Q: A cysteine sits on a helix in the middle of this site. What protein does it belong to, and what is set against it?

A: The target is a nuclear transport factor 2 family protein from Georgenia, possibly just one domain of it, and the design is a 64-residue minibinder. All structures and effects on binding here are model predictions, untested by experiment.

Q: Take these as the sequences, with every swap made in the binder.

Target: MSATDPAAVVAAYYTALRAGDVESWLAVFSPHAEVTNPAGTPPVSGPVALRELWEELTCPFRGLDVTEDLVRLTAAGAAVKWTVRGVPWAGEPVSAEGIDVFETDGAGRIITLSSYWDPSHVRDQLCRCPSSTPDGA

Starting binder, the initial reference: MSREEVLERVERFRRRFGIPLGASDFEFDEEEVRILSSSPRDPRFRELLLRLMRAYYRRRRRRR

Folding the sequences together gives this model.
């Protein structure tokens, strides 16, 4: 297996998300990695800021069950179409889909990650309480 | 952690999911400050944060 193949670190990224393991998640990144989530927002870099990003994304949920629906690799990185199901601490499960675009370095660590997804879709599911709430069921 | 730091922490979670800012909706009693100063992995933190996000989102929608 070539040392320039990013498949291992990309798989480790999603495995850490599924496991809820922030330390394993942080370990996949170069110290100078730039992460944009969602794409188009200011990048996040460094272990303190990345830990904060992890906390922001995961805190509403007991767990995240992410699936890599489609993975396309080059020597320079990957593009991944994913789905995720999140079970919040209270309320109904939510789901999202998106695309992650990774660039990796020669040591097999992530140096750039851009995540294309619409947080408002998750927000609407997570925060909306339609009239079908159980208080009258 | 100061009340300002707690507010900024809550603001980061709100912005992550695009919940509109409403500064008057962030008044915390001493117990809430203690909980929001703790680890984000603490279940009490997560439950309180989620309740605040939902309450704030619902108030914002009702004003529109």
């Amino acid at each position: 297996m070539s040392a320039t193949d990013p498949a291992a670190v990309v798989a480790a990224y999603y495995t850490a998300l599924r496991a809820g393991d922030v330390e394993s998640w942080l370990a996949v990144f170069s110290p100078h990695a730039e992460v944009t989530n969602p794409a188009g927002t200011p990048p996040v870099s460094g272990p303190v800021a990345l830990r904060e990003l992890w906390e922001e994304l995961t805190c509403p949920f007991r767990g995240l069950d992410v699936t890599e629906d489609l993975v396309r690799l080059t020597a320079a990185g990957a593009a991944v179409k994913w789905t995720v199901r999140g079970v919040p601490w209270a309320g109904e499960p939510v789901s999202a889909e998106g695309i992650d675009v990774f660039e990796t370095d020669g040591a097999g660590r992530i140096i750039t990650l851009s995540s294309y997804w619409d947080p408002s879709h998750v927000r609407d599911q997570l925060c909306r309480c339609p009239s079908s709430t159980p208080d009258g069921a | 952690m100061s009340r300002e730091e707690v507010l900024e922490r809550v603001e980061r979670f709100r912005r992550r999911f695009g919940i509109p800012l409403g500064a008057s909706d962030f008044e915390f009693d001493e117990e809430e400050v203690r909980i929001l100063s703790s680890s984000p992995r603490d279940p009490r933190f997560r439950e309180l944060l989620l309740r605040l996000m939902r309450a704030y989102y619902r108030r914002r929608r009702r004003r529109r």

What does phenylalanine 13 to leucine do?

A: The predicted effect is negative. Phe13, on the binder's first helix, lies against the target's Glu55, Glu56 and Cys59. With leucine, no reliable bound arrangement emerges, which suggests this helical surface needs the broad, flat ring.

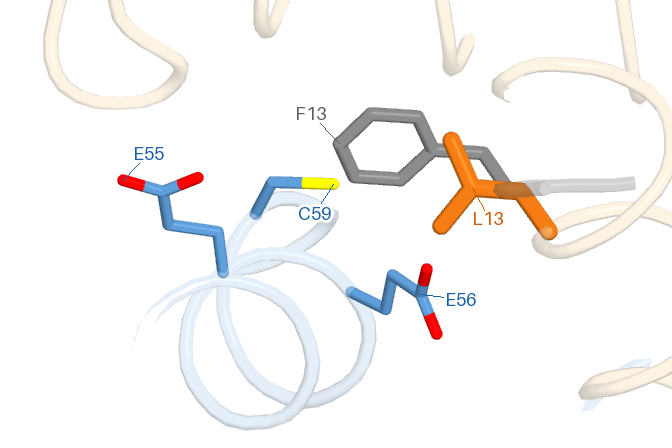
Phenylalanine 13 to leucine beside Glu55, Glu56 and Cys59, with the old side chain gray, the new one orange and target residues blue. Here and below, any dashes link polar atoms that lie close in one sampled model; the description keeps to bonds found in a majority of the models.

Q: And arginine 61 to serine, near the end of the third helix?

A: It is predicted to be neutral, so the reference stays. Neither side chain holds a lasting contact with the target. The binder's Leu50 slips off the target's Leu126, at no evident cost.

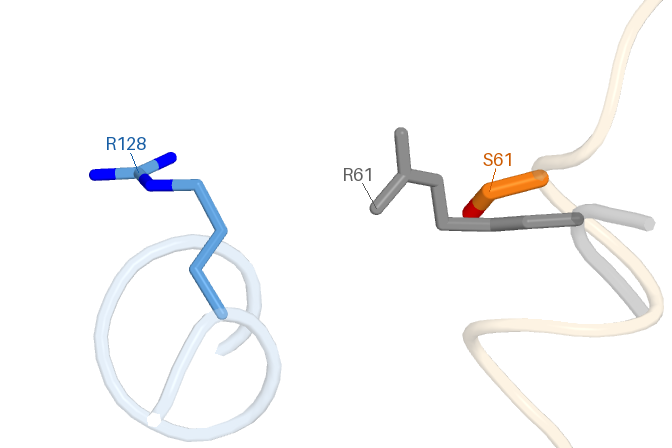
Arginine 61 to serine, with the target's Arg128.

Q: How does arginine 16 to serine fare, on the first helix?

A: It scores below the reference. The binder's Arg16 forms a salt bridge with the target's Glu56, rests against Glu56 and Leu57, and hydrogen-bonds to the backbone of Asn37. Serine is short and uncharged, probably unable to do these jobs, and the binder's placement becomes uncertain.

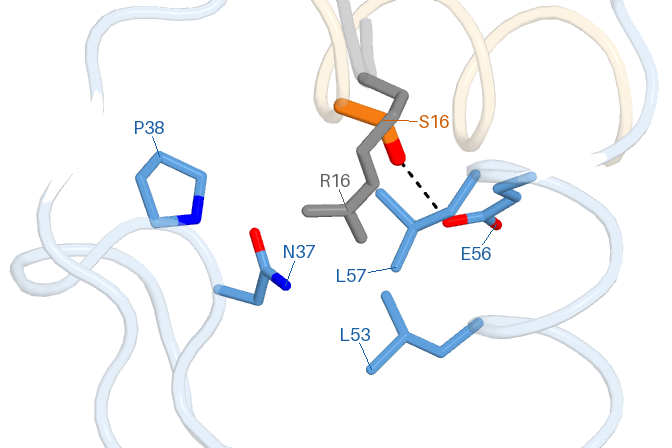
Arginine 16 to serine among the target's Asn37, Glu56 and Leu57.

Q: What about arginine 16 to threonine with arginine 54 to lysine?

A: The pair is predicted to be deleterious, with no dependable docking. On the third helix, the binder's Arg54 hydrogen-bonds to the backbone of the target's Ala90 and Leu126 and leans on Cys127. Lysine keeps the charge but lacks the forked guanidinium tip, while threonine shares serine's short reach. Either could be responsible.

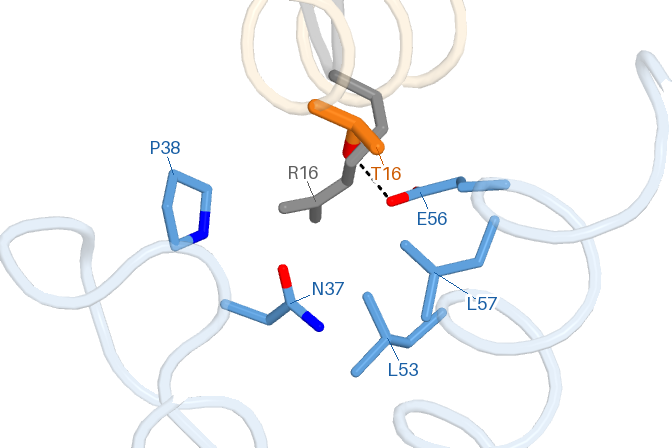
Arginine 16 to threonine near the target's Asn37, Glu56 and Leu57.

Q: Suppose arginine 12 to serine comes with tyrosine 57 to phenylalanine?

A: The predicted effect is negative. The binder's Arg12 pairs with the target's acidic Glu52 and Glu56, while its Tyr57 lies against Arg123 and Cys127 and hydrogen-bonds to Asp124. The swaps remove a charge and a hydroxyl together, so the unsettled complex cannot be traced to one.

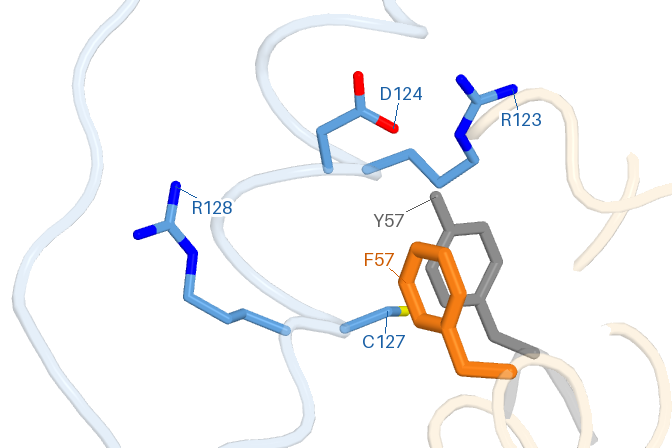
Tyrosine 57 to phenylalanine beside the target's Arg123, Asp124 and Cys127.

Q: What comes of phenylalanine 17 to glutamine plus arginine 46 to methionine?

A: This variant scores below the reference and has no trustworthy placement. The binder's Phe17 nestles against the target's Pro60, Trp117 and Val122, a greasy patch likely ill-suited to glutamine. Its Arg46 touches the target's Cys59 and Trp89 and hydrogen-bonds to the backbone of Phe61, a bond methionine cannot donate.

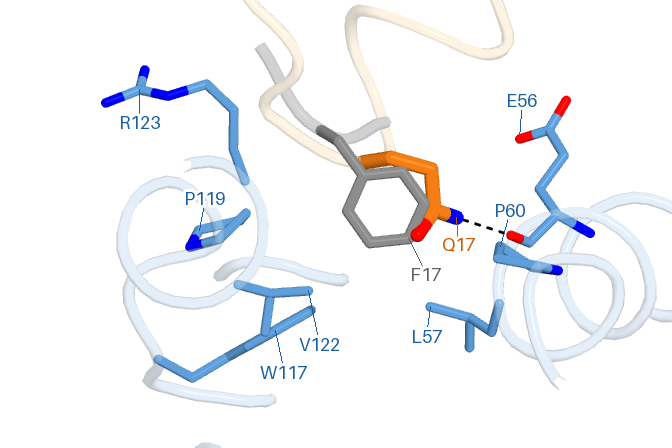
Phenylalanine 17 to glutamine by the target's Pro60, Trp117 and Val122.

Q: And arginine 16 to isoleucine with arginine 54 to phenylalanine?

A: Together they are predicted to be deleterious, and how the binder sits is unclear. Both new side chains offer nonpolar bulk, but neither can supply the arginines' hydrogen bonds to the target's backbone or the salt bridge to its Glu56.

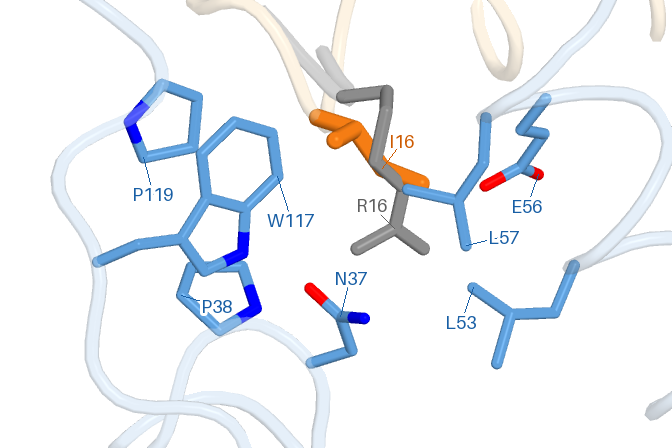
Arginine 16 to isoleucine amid the target's Asn37, Leu53, Glu56 and Leu57.

Q: What does arginine 54 to leucine do alone?

A: Its predicted effect is negative, with no convincing complex. This trial isolates the position. Leucine might still touch the target's Cys127, so the likelier loss is the hydrogen bonding to the backbone of Ala90 and Leu126.

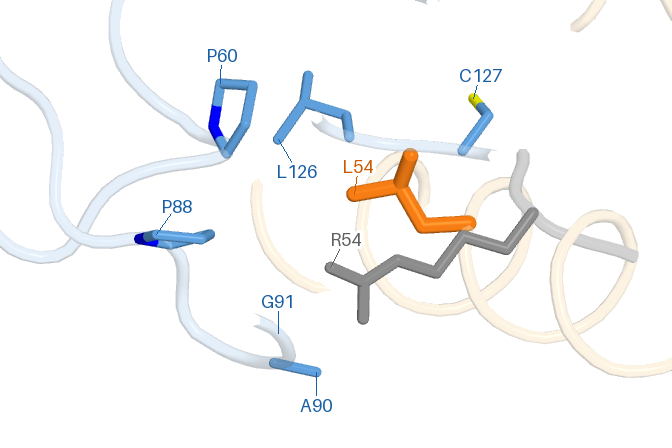
Arginine 54 to leucine near the target's Ala90, Leu126 and Cys127.

Q: How about phenylalanine 45 to methionine, on the third helix?

A: Methionine scores below the reference. The binder's Phe45 rests on the target's Cys59, and the variant finds no secure seat. A rigid ring may cover the cysteine better than a flexible chain, or help hold the binder's own shape.

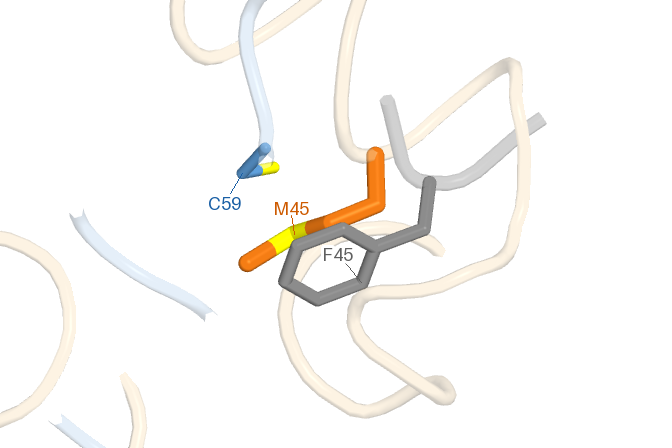
Phenylalanine 45 to methionine beside the target's Cys59.

Q: And glutamate 47 to arginine, on the same helix?

A: It is predicted to be beneficial and becomes the reference. The binder's Glu47 has no stable partner on the target, whereas Arg47 lies against the target's Trp89. A long, positively charged side chain suits a tryptophan's electron-rich face, which plausibly explains the gain.

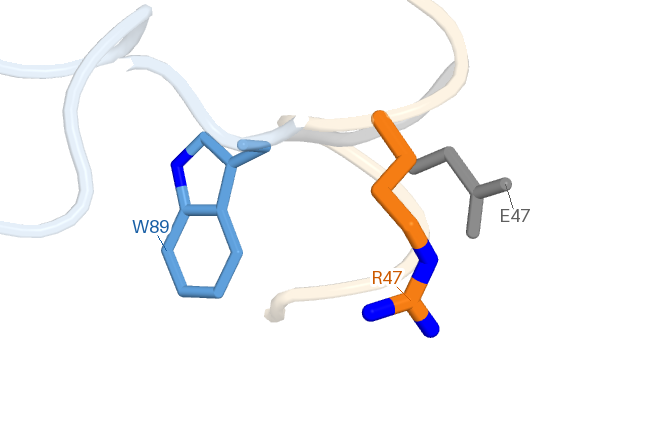
Glutamate 47 to arginine beside the target's Trp89.

Q: What follows from glycine 18 to asparagine with leucine 49 to methionine?

A: The predicted effect is positive, and both carry forward. In the loop after the binder's first helix, Asn18 keeps glycine's backbone hydrogen bond to the target's Arg123 and adds a bond to Ser120. Met49 touches the target's Cys59, as leucine does. The binder's Phe17 loses the target's Trp117, and its Leu50 loses Ala90. The added bond is a plausible cause, but neither swap is tried alone.

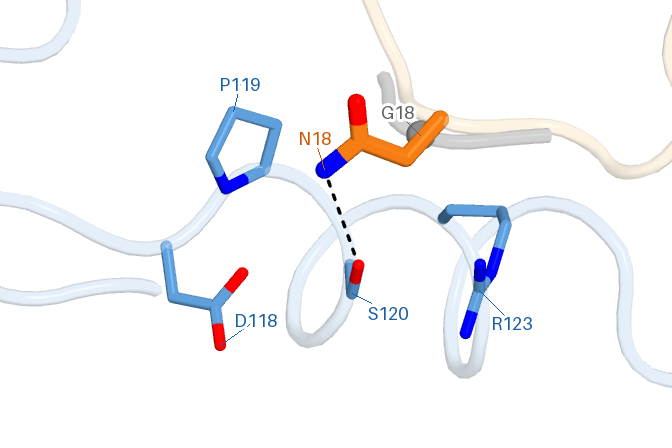
Glycine 18 to asparagine near the target's Pro119, Ser120 and Arg123.

Q: What about glutamate 30 to aspartate with serine 39 to aspartate?

A: The pair scores above the reference and replaces it. Position 30, on the second helix, stays clear of the target, and the binder's loop residue Asp39 comes near the target's Glu55, a like charge. The binder's Phe17 regains the target's Trp117, but the swapped residues' own contacts do not explain the improvement.

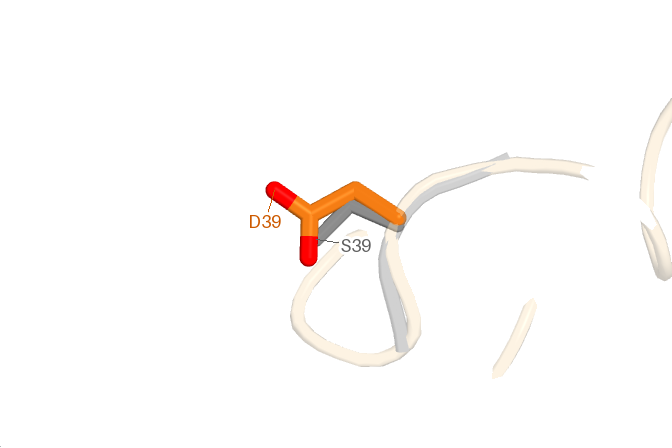
Serine 39 to aspartate, with no target residue close enough to draw.

Q: And arginine 14 to alanine with arginine 41 to alanine?

A: These are predicted to be beneficial, and both join the reference. Position 14 makes no steady contact either way. The binder's loop residue Arg41 sits near the target's Arg51, so alanine may relieve repulsion, though the credit cannot be divided.

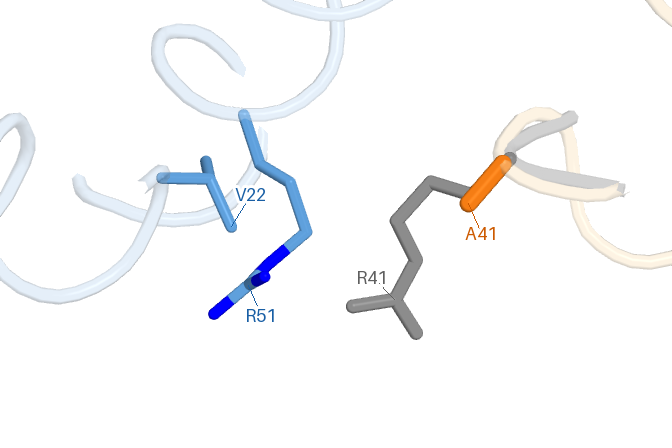
Arginine 41 to alanine, with the target's Val22 and Arg51.

Q: How does arginine 16 to lysine fare with leucine 50 to threonine?

A: It scores far below the reference, without a credible bound arrangement. The binder's Arg16 now also touches the target's Leu53, and its Leu50 spans Trp89 and Leu126. Lysine may not reproduce arginine's hydrogen bonding, and small, polar threonine would cover less of that hydrophobic surface.

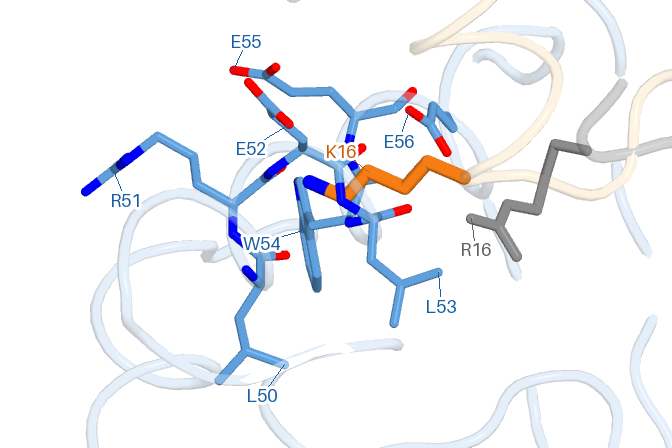
Arginine 16 to lysine, with the variant laid onto the earlier design's pose, near the target's Leu53, Glu55 and Glu56.

Q: What of arginine 47 to tyrosine with arginine 54 to glutamate?

A: The predicted effect is strongly negative. Neither new residue holds on to the target: Tyr47 gives up the target's Trp89, and Glu54 gives up Ala90, Leu126 and Cys127. The binder's Leu50 also leaves Leu126. Glutamate cannot donate hydrogen bonds to backbone oxygens, a likely part of the loss.

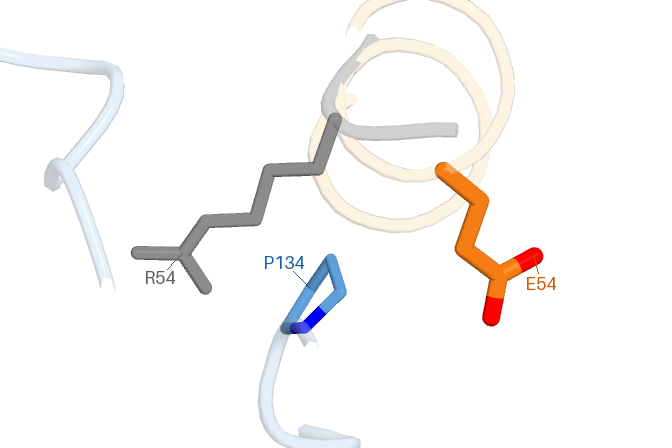
Arginine 54 to glutamate, with the old binder laid onto the new pose and the target's Pro134 drawn.

Q: And arginine 16 to glutamate with phenylalanine 17 to leucine?

A: They are predicted to be highly deleterious, leaving the docking unresolved. Glutamate would put a negative charge beside the target's Glu56, in place of a salt bridge. Leucine probably underfills the pocket around the binder's Phe17, now lined by the target's Leu57, Pro60, Phe61, Trp117 and Val122.

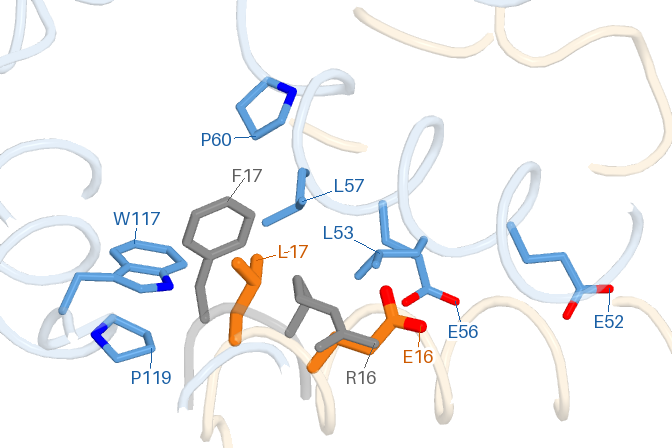
Arginine 16 to glutamate and phenylalanine 17 to leucine, laid onto the earlier design's pose, by the target's Glu56, Leu57, Pro60 and Trp117.

Q: What happens with phenylalanine 13 to leucine plus arginine 46 to isoleucine?

A: The variant scores far below the reference and lacks a reliable placement. The binder's Arg46 now hydrogen-bonds to the backbone of the target's Thr58, Cys59 and Phe61, which isoleucine's side chain cannot do. Leu13 is already unfavorable alone, so isoleucine's share is uncertain.

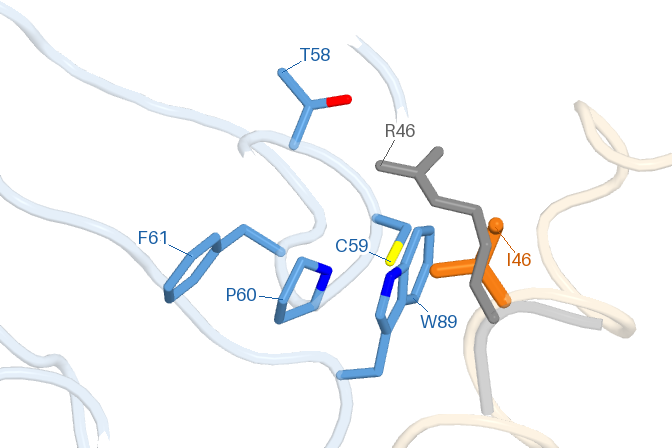
Arginine 46 to isoleucine among the target's Thr58, Cys59, Phe61 and Trp89.

Q: And arginine 46 to tyrosine with arginine 47 to tyrosine?

A: The predicted effect is sharply negative, and no well-defined complex forms. Both arginines lie against the target's Trp89. Tyrosines could stack there in principle, but they lack the charge, and a hydroxyl is unlikely to replace the backbone bonds made by the binder's Arg46.

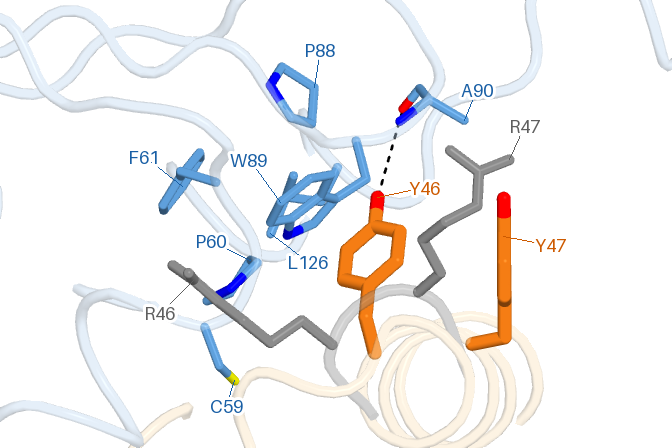
Arginine 46 to tyrosine and arginine 47 to tyrosine near the target's Cys59, Phe61 and Trp89.

Q: What about phenylalanine 13 to alanine with tyrosine 57 to valine?

A: This scores far below the reference. Ala13 only grazes the target's Glu56 and Cys59, while Val57 keeps Cys127 but loses Arg123 and the bond to Asp124. The binder's Phe45 loses the target's Cys59, its Arg46 loses the backbone bond there, and its Asp39 moves away from Glu55. Shrinking both rings seems to loosen the wider interface.

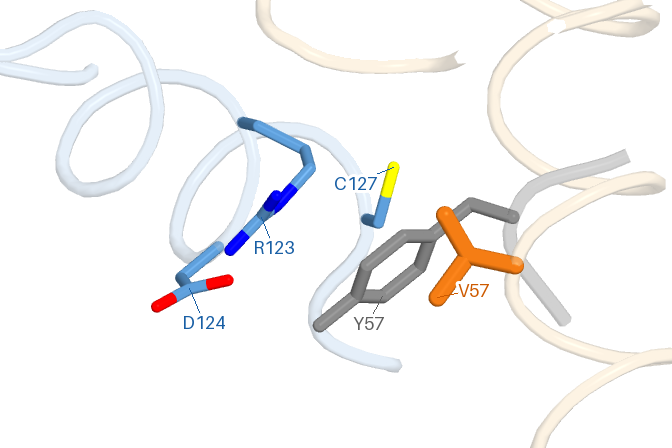
Tyrosine 57 to valine beside the target's Arg123, Asp124 and Cys127.

Q: Which design comes out best overall?

A: The one carrying Ala14, Asn18, Asp30, Asp39, Ala41, Arg47 and Met49. It scores far above the start, with a confidently predicted interface.

Its sequence: MSREEVLERVERFARRFNIPLGASDFEFDDEEVRILSSDPADPRFRRLMLRLMRAYYRRRRRRR

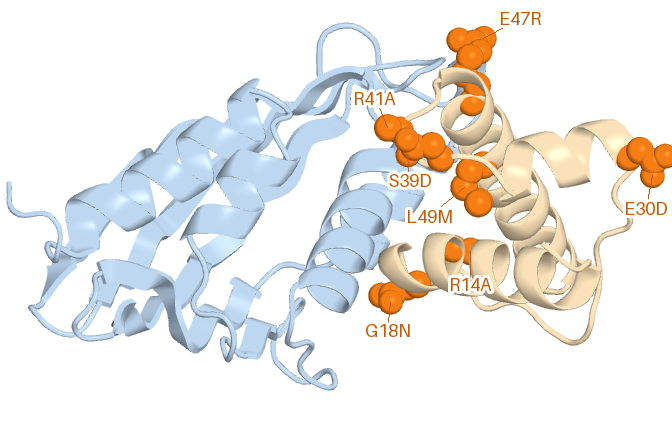
The final complex, with the target pale blue, the binder pale orange and side chains that differ from the start as orange spheres.

Q: So what does this target want from a binder?

A: The predictions favor aromatic rings at binder positions 13 and 45, against the target's Cys59, and arginines at 16 and 54, reaching the target's Glu56 and exposed backbone. Single swaps support each of these, as they do Arg47 against the target's Trp89.

Paired swaps suggest, less firmly, keeping the binder's Phe17 in the hydrophobic pocket, Arg46 bonded to the backbone around the target's Cys59, Leu50 on Trp89 and Leu126, Tyr57 by Asp124, and Asn18 by Ser120.

The predictions argue against shrinking those rings, or trading the anchoring arginines for short, greasy or acidic residues, and even lysine is doubtful. They favor keeping that core while adding contacts at its edges, and perhaps avoiding positive charge near the target's Arg51.